Antibody Edits Against an Actinomycete NUDIX Hydrolase, Trial by Trial

This site poses a problem of mixed charge. Acidic and basic side chains lie close together on the target, with histidines, a tryptophan and several exposed loop backbones between them. A binder has to meet each charge with its opposite, satisfy the polar groups, and still find something greasy to rest on. The target is a NUDIX hydrolase from Actinomycetes, and the binder is an antibody Fv. Both the structures and the outcomes below came from a structural model; they are plausible, but no experiment has checked them.

Target sequence: MLMIHKTDNDRWALPGGGHEPGESIGDTVVREVKEETGYDVEVETITGTYTNPHHVMAYDDGEVRQQFSIAFRARLVGGDKRTSSESDVVEWLTRAQIEALNLHPSMRLRLDHALQDTGRPFIG

Starting design, heavy chain (HC) then light chain (LC): VH: EVQLVESGGGLIQPGGSLRLSCVVSGFDFKYNFISWIRQAPGKGLEWVSVITSDGRTDYADSVKGRFTISRDSSQNTLYLQMNSLRAEDTAVYYCARQDPRRNAWGQGTLVTVSS VL: DIQMTQSPSPLSASVGDRVTITCQASQDIDDYLNWYQQKPGKAPKLLIHDASFLQAGVPSRFSGSGSGTDFTFTISSLQPEDIATYYCQQSLRQRWTFGGGTKVEIK

In silico complex, binder last:
């Protein structure tokens, strides 16, 4: 499993990031993985969707936002490992190595779903 | 098992210098951020400094320029060099790491800055 | 820096009471918030990490909730051994910031 260590805190995470206008969700995955890790990937399938219904942000201008996440399985097709401004370590880790990492509980949940490979994406 | 043990505290005059040590075991500096946090008598917790896994450092504004965090991975030891000490630096100093699955705070060492 | 505002401080309650402590962040910290218990002369003890996850060995009467900017720590039935000062702390950034603390006393 490809993992990154964040420059801003002592947490490990899956590579990823936010969607930008003008790209598909699949393009977002390919772009963010390239930016954070240096690797080129092909998106294969969705492994799950994730929402916190209680996390709603209201801003001073009257805008209201709620975030959700989509996790994907992807296949490595090229590129060379590198770090970024947002990741200071990029590593391929085994399941046993991942168990020892400082991960946010939501990230452990996504990893558990991806590694179980049930053939059905998690819907949350 | 994770352990952090602070030492080097004591009584010092204003303007003096002291070096605190934190001996760590049960984890590797290479993949961990480690921080100094202090607590003045009867007061709350205040973050002081951090050293990141790749060796970057940051400091609270109240200590910047006077305190230097460092580490020696061969000795499993974190240091805080405190120069130009002031009365307001009087506190118990803790070393800590952020890993909620393992206890990550030391017992603290007292620094008293008094004339 | 992310400011953490904690209330009430202090707090007096009777054994068996439900105790509620709140913590507000100056910006969205998602659920990157920890709750600590500190007894006199001891290091802080982590009770709850990432807003709602109990540390192993922490009694189930302790709980946490919230996300974004508003967080709540609850003791469902206060026990005499729960006399302590409680702190919230944001863990989103490496520059940790703490709430001012809530000293809980038995009346």

Numbering runs sequentially along each chain. Binder residues carry an HC or LC tag; residues without one belong to the target. The acidic groups were Asp8, Asp10, Asp88 and Glu99, and the basic ones Arg11 and Arg108. His54, His55 and His104 lay nearer the light chain, and Trp12 nearer the heavy chain. Each design below was compared with the current lead, the best design up to that point.

1. The first design carried three edits: LC Asp50 to Leu in CDR-L2, and LC Ser91 to Tyr and LC Arg93 to Lys in CDR-L3. This variant was predicted to lose a great deal of affinity, so the starting design remained the current lead. There, LC Asp50 formed a salt bridge with Arg11 and packed against His104 and Pro105, LC Ser91 hydrogen-bonded to Arg11, and LC Arg93 paired with Asp8. The model could not place the edited complex confidently. One likely factor is that Leu has no charge to offer Arg11.

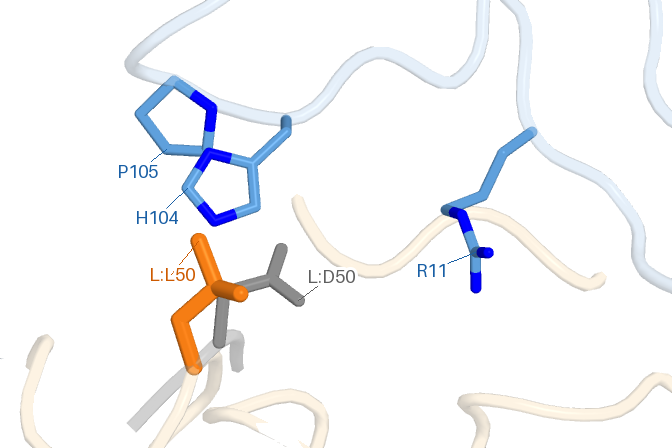
LC Asp50 to Leu, with the old side chain in gray, the new one in orange, and target residues Arg11, His104 and Pro105 in blue. These views use one predicted model apiece and draw its polar contacts as dashes; a bond that most other predictions lack is treated as absent in the text.

2. The next design combined HC Phe33 to Ser in CDR-H1, HC Asp54 to Ser in CDR-H2 and LC Gln94 to Arg in CDR-L3. Its predicted binding strength seemed higher than the current lead's, and it took over that role. HC Phe33 had packed on His5, Asn9 and Asp10 and made a backbone hydrogen bond to Asp10; HC Ser33 bonded to Asp10 through its side chain. HC Ser54 hydrogen-bonded to Asp88, and LC Arg94 added a bond to the backbone of Thr7 while keeping its backbone pairing with Asp8. Removing the negative charge of HC Asp54 from beside Asp88 probably helped, though the edits were not separated.

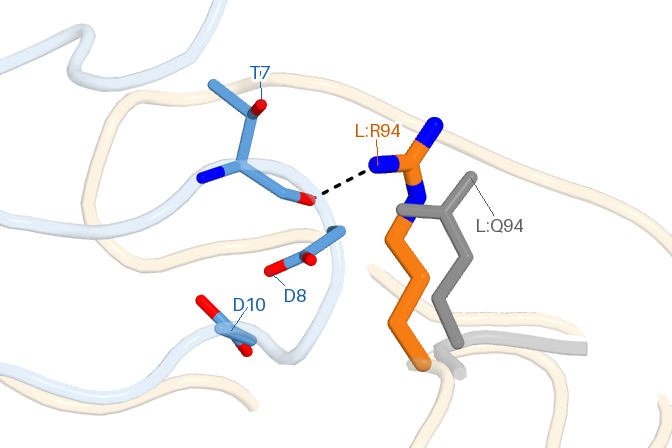
LC Gln94 to Arg, shown with target residues Thr7, Asp8 and Asp10.

3. Here the edits were HC Tyr31 to Trp and HC Ser33 to Lys, both in CDR-H1, and LC Phe53 to Leu in CDR-L2. According to the prediction, this variant bound the target far worse than the current lead, which was kept. HC Tyr31 had packed on Trp12 and Leu101, HC Ser33 had hydrogen-bonded to Asp10, and LC Phe53 had rested on Pro105. No reliable placement emerged for the new side chains. Lys has the right charge for Asp10, so added bulk in CDR-H1 may be the better explanation.

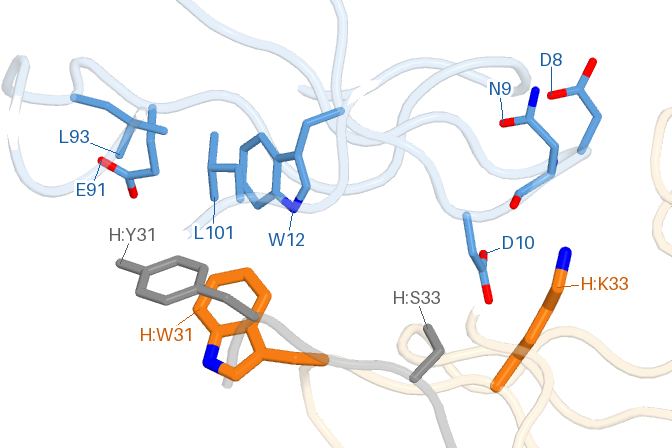
HC Tyr31 to Trp and HC Ser33 to Lys, shown with Asp8, Asn9, Asp10, Trp12, Glu91, Leu93 and Leu101 of the target.

4. HC Asp99 to Tyr and HC Arg101 to Asp, both in CDR-H3, and LC Asp50 to Tyr, when placed in the current lead, were predicted to shift binding unfavorably, and the lead stood. HC Tyr99 still packed on Asn102, as Asp had. HC Arg101 had paired with Glu99 and packed on Arg108, but HC Asp101 made no steady contact. LC Tyr50 kept its packing and hydrogen-bonded to Arg11, yet the salt bridge was gone. The loss of these two charge pairs may explain the result.

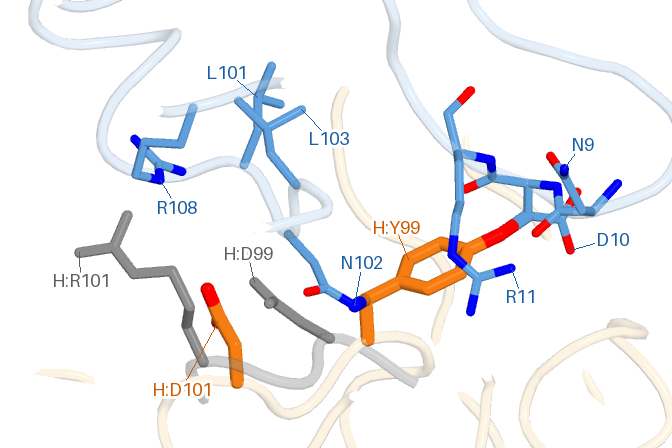
HC Asp99 to Tyr and HC Arg101 to Asp, shown with target residues Asn9, Asp10, Arg11, Asn102, Leu101, Leu103 and Arg108.

5. This design brought together HC Arg56 to Tyr in CDR-H2, LC His49 to Arg in the framework and LC Arg93 to Thr in CDR-L3. The variant was predicted to lose affinity heavily, and the current lead did not change. HC Arg56 had packed on Thr7 and formed a salt bridge with Asp88. LC His49 had only grazed Pro105, and LC Arg93 had made slight contact with Asp8 and Asn9. The edited interface was not modelled with confidence. Neutral Tyr could not have kept the pairing with Asp88, which may be part of the cause.

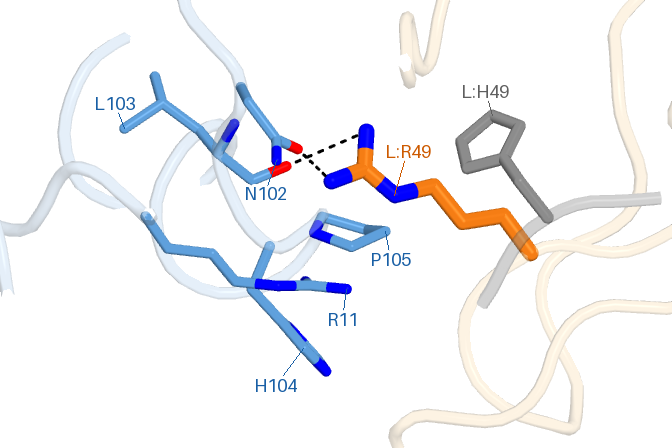
LC His49 to Arg, shown with target residues Arg11, Asn102, Leu103, His104 and Pro105.

6. Two CDR-H3 and CDR-L3 edits followed: HC Gln98 to Asn and LC Leu92 to Phe. Predicted binding strength seemed higher than for the current lead, so this design replaced it. HC Gln98 had touched Asp10 and Asn102 only lightly, whereas HC Asn98 hydrogen-bonded to Asp10. LC residue 92 stayed at the fringe, near Asp8 and Asn9, with either side chain. The new polar contact with Asp10 is the likelier source of the gain, though neither edit was tried alone.

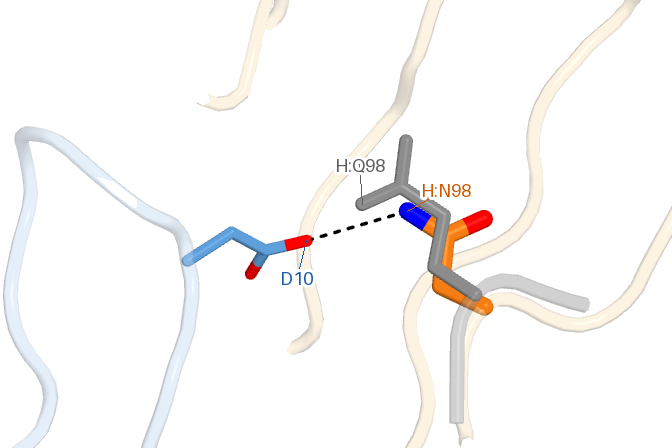
HC Gln98 to Asn, shown with target residue Asp10.

7. HC Ser53 to Val in CDR-H2 was joined by HC Asp99 to Asn and HC Arg101 to Glu in CDR-H3. According to the prediction, this variant bound better than the current lead and became the new one. HC Val53 packed on His5 and Trp12, which Ser had barely reached. HC Asn99 kept its packing on Asn102 and added hydrogen bonds to the backbone of Ala100 and Leu101. HC Glu101 gave up the pairing with Glu99 for a salt bridge with Arg108. Replacing like charge with opposite charge there plausibly helped, even though HC Arg56 lost its salt bridge with Asp88.

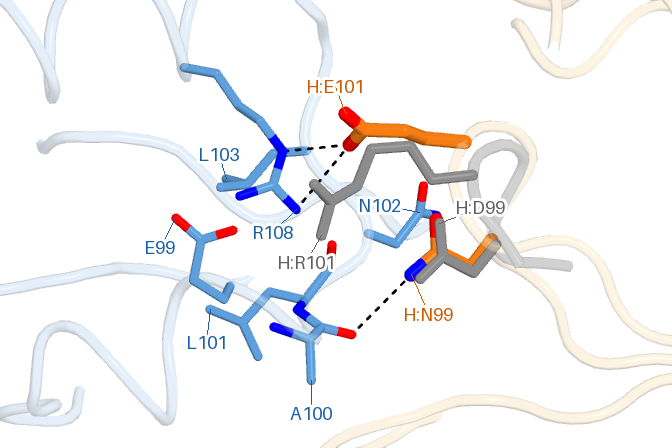
HC Asp99 to Asn and HC Arg101 to Glu, shown with target residues Glu99, Ala100, Leu101, Asn102, Leu103 and Arg108.

8. HC Tyr31 to Phe, LC Asp30 to Glu in CDR-L1 and LC Asp50 to Ser, when placed in the current lead, were predicted to shift binding strongly in the unfavorable direction. The lead was retained. HC Phe31 still packed on Trp12, Leu93 and Leu101 but lost a backbone hydrogen bond to Trp12. LC Glu30 packed on His55 without the hydrogen bond Asp had made. LC Ser50 kept only Pro105, losing its packing on His104 and the salt bridge with Arg11. That lost charge is a probable contributor.

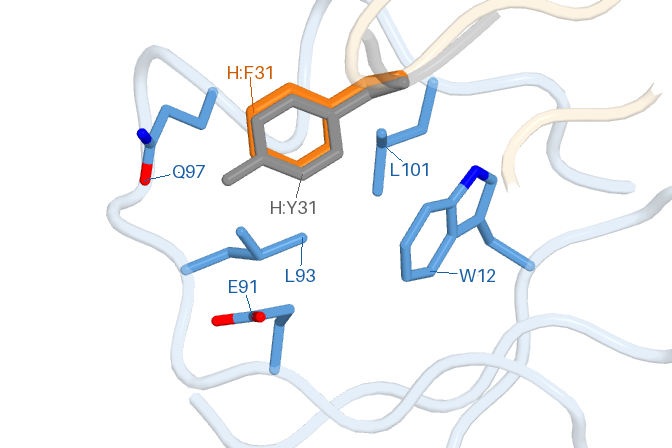
HC Tyr31 to Phe, shown with target residues Trp12, Glu91, Leu93, Gln97 and Leu101.

9. This design paired HC Ser54 to Asn with LC Arg93 to Lys. The variant was predicted to keep its affinity, at about the level of the current lead, which was not replaced. HC Asn54 hydrogen-bonded to Asp88 and packed on it, just as Ser had. LC Lys93 made the same light contact with Asp8 and Asn9 as Arg. Both edits preserved the character of the side chain, one polar and one positive, which fits the unchanged result.

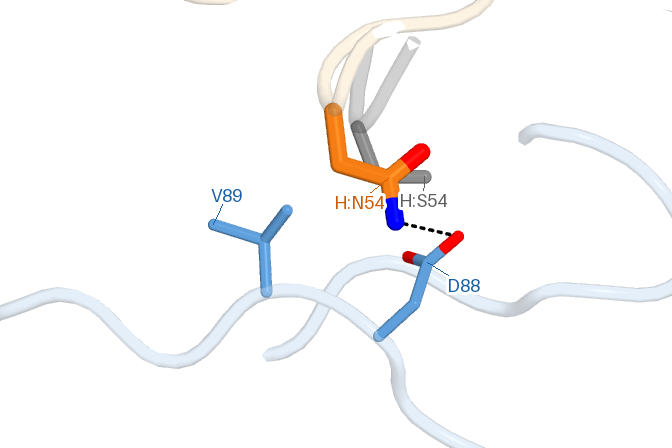
HC Ser54 to Asn, shown with target residues Asp88 and Val89.

10. HC Ser54 to Asn returned, now with HC Arg102 to Gly in CDR-H3 and LC Asp31 to Tyr in CDR-L1. Predicted binding strength seemed far lower than for the current lead, which stayed in place. HC Arg102 had formed a salt bridge with Glu99 and bonded to its backbone; Gly left no steady contact. LC Tyr31 packed on His55 and His104 but lost the hydrogen bond to His104. HC Asn54 lost its hydrogen bond to Asp88. Since HC Asn54 had been tolerated before, the other two edits are the likelier cause, Gly having no side chain with which to engage Glu99.

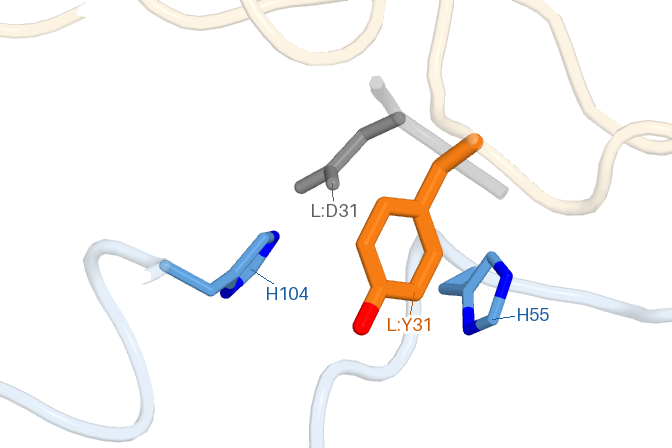
LC Asp31 to Tyr, shown with target residues His55 and His104.

11. The edits were HC Arg102 to His and LC Phe53 to Tyr. According to the prediction, this variant bound about as well as the current lead, which was left as it was. HC His102 lost the salt bridge with Glu99 but kept the hydrogen bond to its backbone and packed on Ala100. LC Tyr53 rested on Pro105 as Phe had. HC Arg56 regained its salt bridge with Asp88, while HC Pro100 lost its packing on Arg11. Keeping the backbone bond and the aromatic ring may be why little changed.

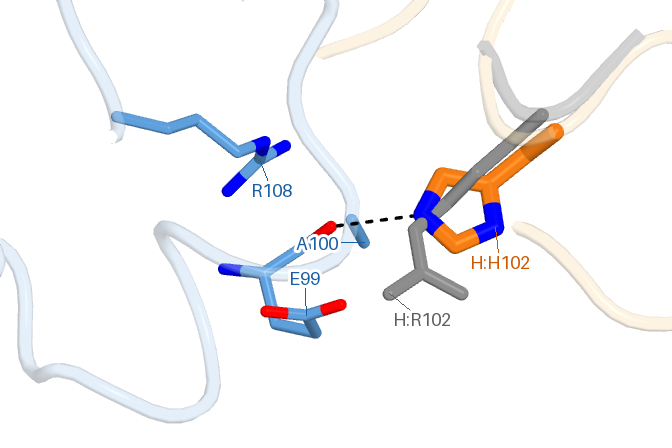
HC Arg102 to His, shown with target residues Glu99, Ala100 and Arg108.

12. HC Asn32 to Glu in CDR-H1, HC Arg56 to Asn and HC Asn99 to Ser, when placed in the current lead, were predicted to shift binding unfavorably. The lead was not displaced. HC residue 32 made only slight contact with Ala100 before and after, and HC Asn56 gained a hydrogen bond to Asp88. HC Ser99, however, lost both backbone hydrogen bonds and its firm packing on Asn102. Ser is smaller than Asn, which may be why those contacts faded.

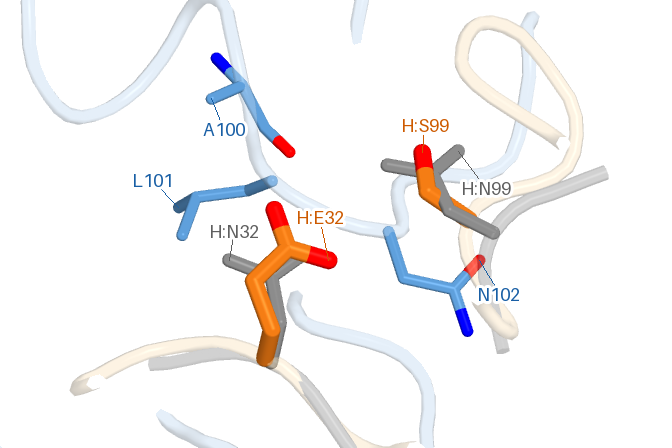
HC Asn99 to Ser and HC Asn32 to Glu, shown with target residues Ala100, Leu101 and Asn102.

13. HC Ser33 to Pro was combined with LC Phe53 to Trp. This variant was predicted to lose affinity, and the current lead carried on. HC Pro33 packed on Asp10 but made no hydrogen bond to it, and HC Asn98 lost its own bond to Asp10. LC Trp53 still packed on Pro105. The nonpolar Pro side chain could not replace the polar contact of Ser, a reasonable though unisolated explanation.

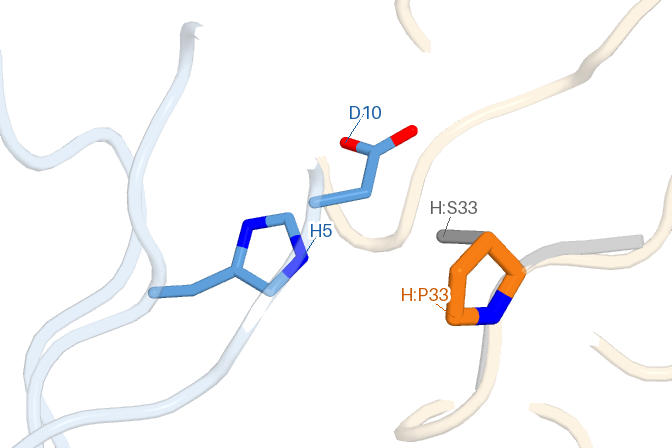
HC Ser33 to Pro, shown with target residues His5 and Asp10.

14. Next came HC Asn32 to Tyr, HC Ser54 to Gly and LC Asp30 to Lys. Predicted binding strength seemed far lower than for the current lead, which was kept. Several contacts looked favorable: HC Tyr32 hydrogen-bonded to the backbone of Ala100, and HC Gly54 made a backbone hydrogen bond to Asp88. Against that, LC Lys30 lost the hydrogen bond to His55, and HC Arg97 lost its bond to the backbone of Ala100. This mixed picture does not explain so large a drop.

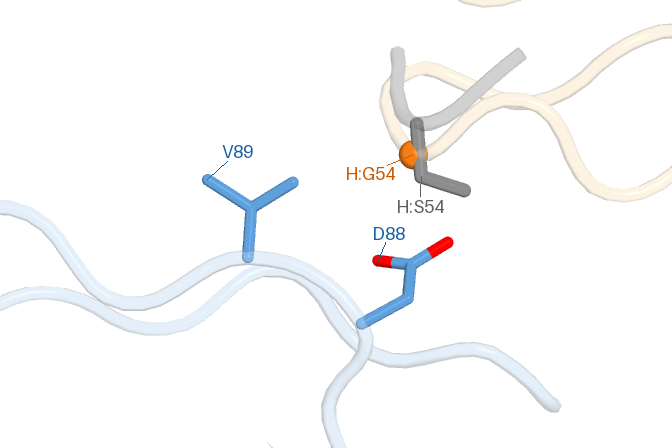
HC Ser54 to Gly, shown with target residues Asp88 and Val89.

15. Three heavy-chain edits were made together: HC Ser33 to Asn, HC Val53 to Asn and HC Asn99 to Tyr. According to the prediction, this variant bound far worse than the current lead, which remained. HC Asn33 hydrogen-bonded to His5 and to the backbone of Asp10, and LC Arg94 gained a salt bridge with Asp10. But HC Asn53 no longer packed on Trp12, and HC Tyr99 kept only its packing on Asn102. Polar Asn is probably a poorer partner than Val for Trp12.

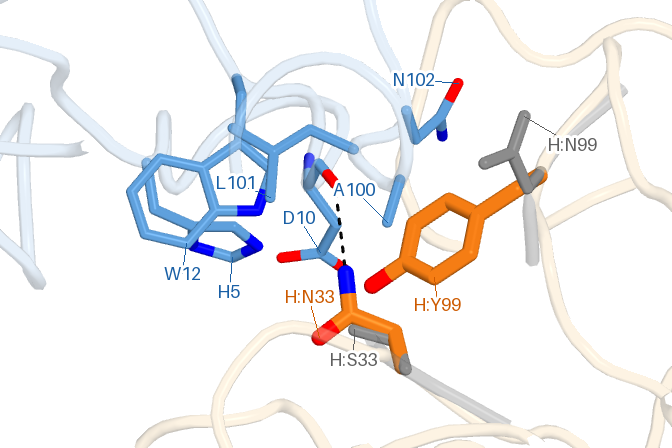
HC Asn99 to Tyr and HC Ser33 to Asn, shown with target residues His5, Asp10, Trp12, Ala100, Leu101 and Asn102.

16. HC Asn99 to Leu and LC Phe92 to Asn, when placed in the current lead, were predicted to shift binding unfavorably, so the lead was unchanged. HC Leu99 packed on Asn102 but lost the hydrogen bonds to the backbone of Ala100 and Leu101, which a nonpolar side chain cannot make. HC Arg102 also lost its salt bridge with Glu99. LC residue 92 stayed peripheral.

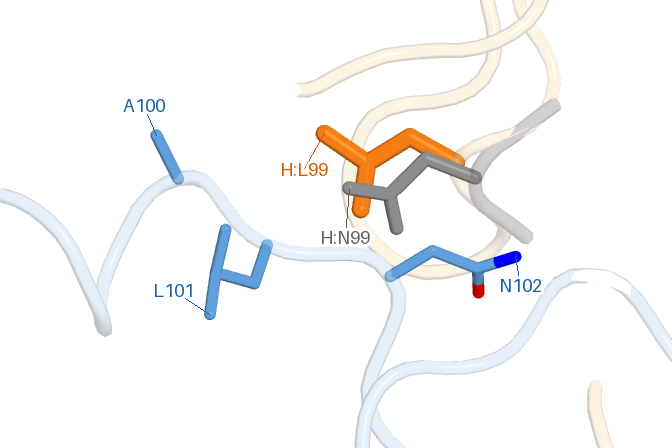
HC Asn99 to Leu, shown with target residues Ala100, Leu101 and Asn102.

The best design overall was the seventh, predicted to bind far better than the starting design.

Final design: VH: EVQLVESGGGLIQPGGSLRLSCVVSGFDFKYNSISWIRQAPGKGLEWVSVITVSGRTDYADSVKGRFTISRDSSQNTLYLQMNSLRAEDTAVYYCARNNPERNAWGQGTLVTVSS VL: DIQMTQSPSPLSASVGDRVTITCQASQDIDDYLNWYQQKPGKAPKLLIHDASFLQAGVPSRFSGSGSGTDFTFTISSLQPEDIATYYCQQSFRRRWTFGGGTKVEIK

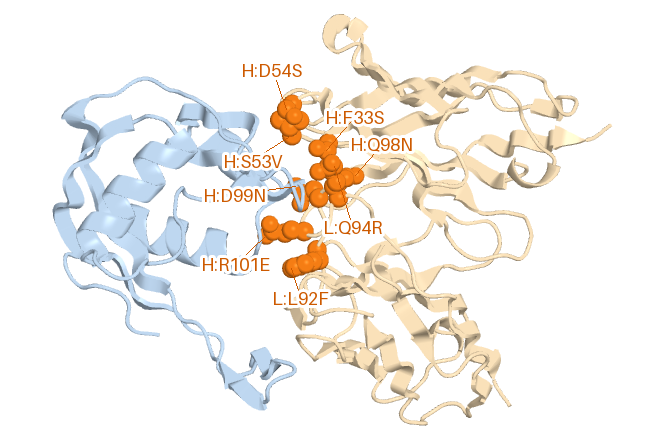
The whole final complex, with the target in pale blue, the binder in pale orange, and the side chains that differ from the start as orange spheres.

What does this target want from a binder? The predictions favor matching its charges one by one. Near Arg11, LC Asp50 appears to need its negative charge, since Leu, Tyr and Ser all appeared in weaker designs. Near Arg108, HC Glu101 is favored; the shorter Asp made no steady contact. Beside Asp88, HC residue 54 should be small or polar and uncharged, with Ser and Asn both acceptable.

The heavy chain also needs polar side chains of the right size. HC Ser33 and HC Asn98 suit Asp10, and HC Asn99 suits the backbone at Ala100 and Leu101; Ser, Leu and Tyr at position 99 all came with losses. HC Val53 and HC Tyr31 supply the greasy contact with Trp12. HC residue 102 can be Arg or His, but Gly is best avoided.

On the light chain, an aromatic residue at position 53 suits Pro105, with Phe and Tyr about equal, and Asp at positions 30 and 31 suits the histidines. LC Arg94 is favored near Thr7 and Asp8, while LC residue 93 tolerates Arg or Lys. Most edits were tested in groups, so these preferences are best treated as hypotheses, to be tried one edit at a time.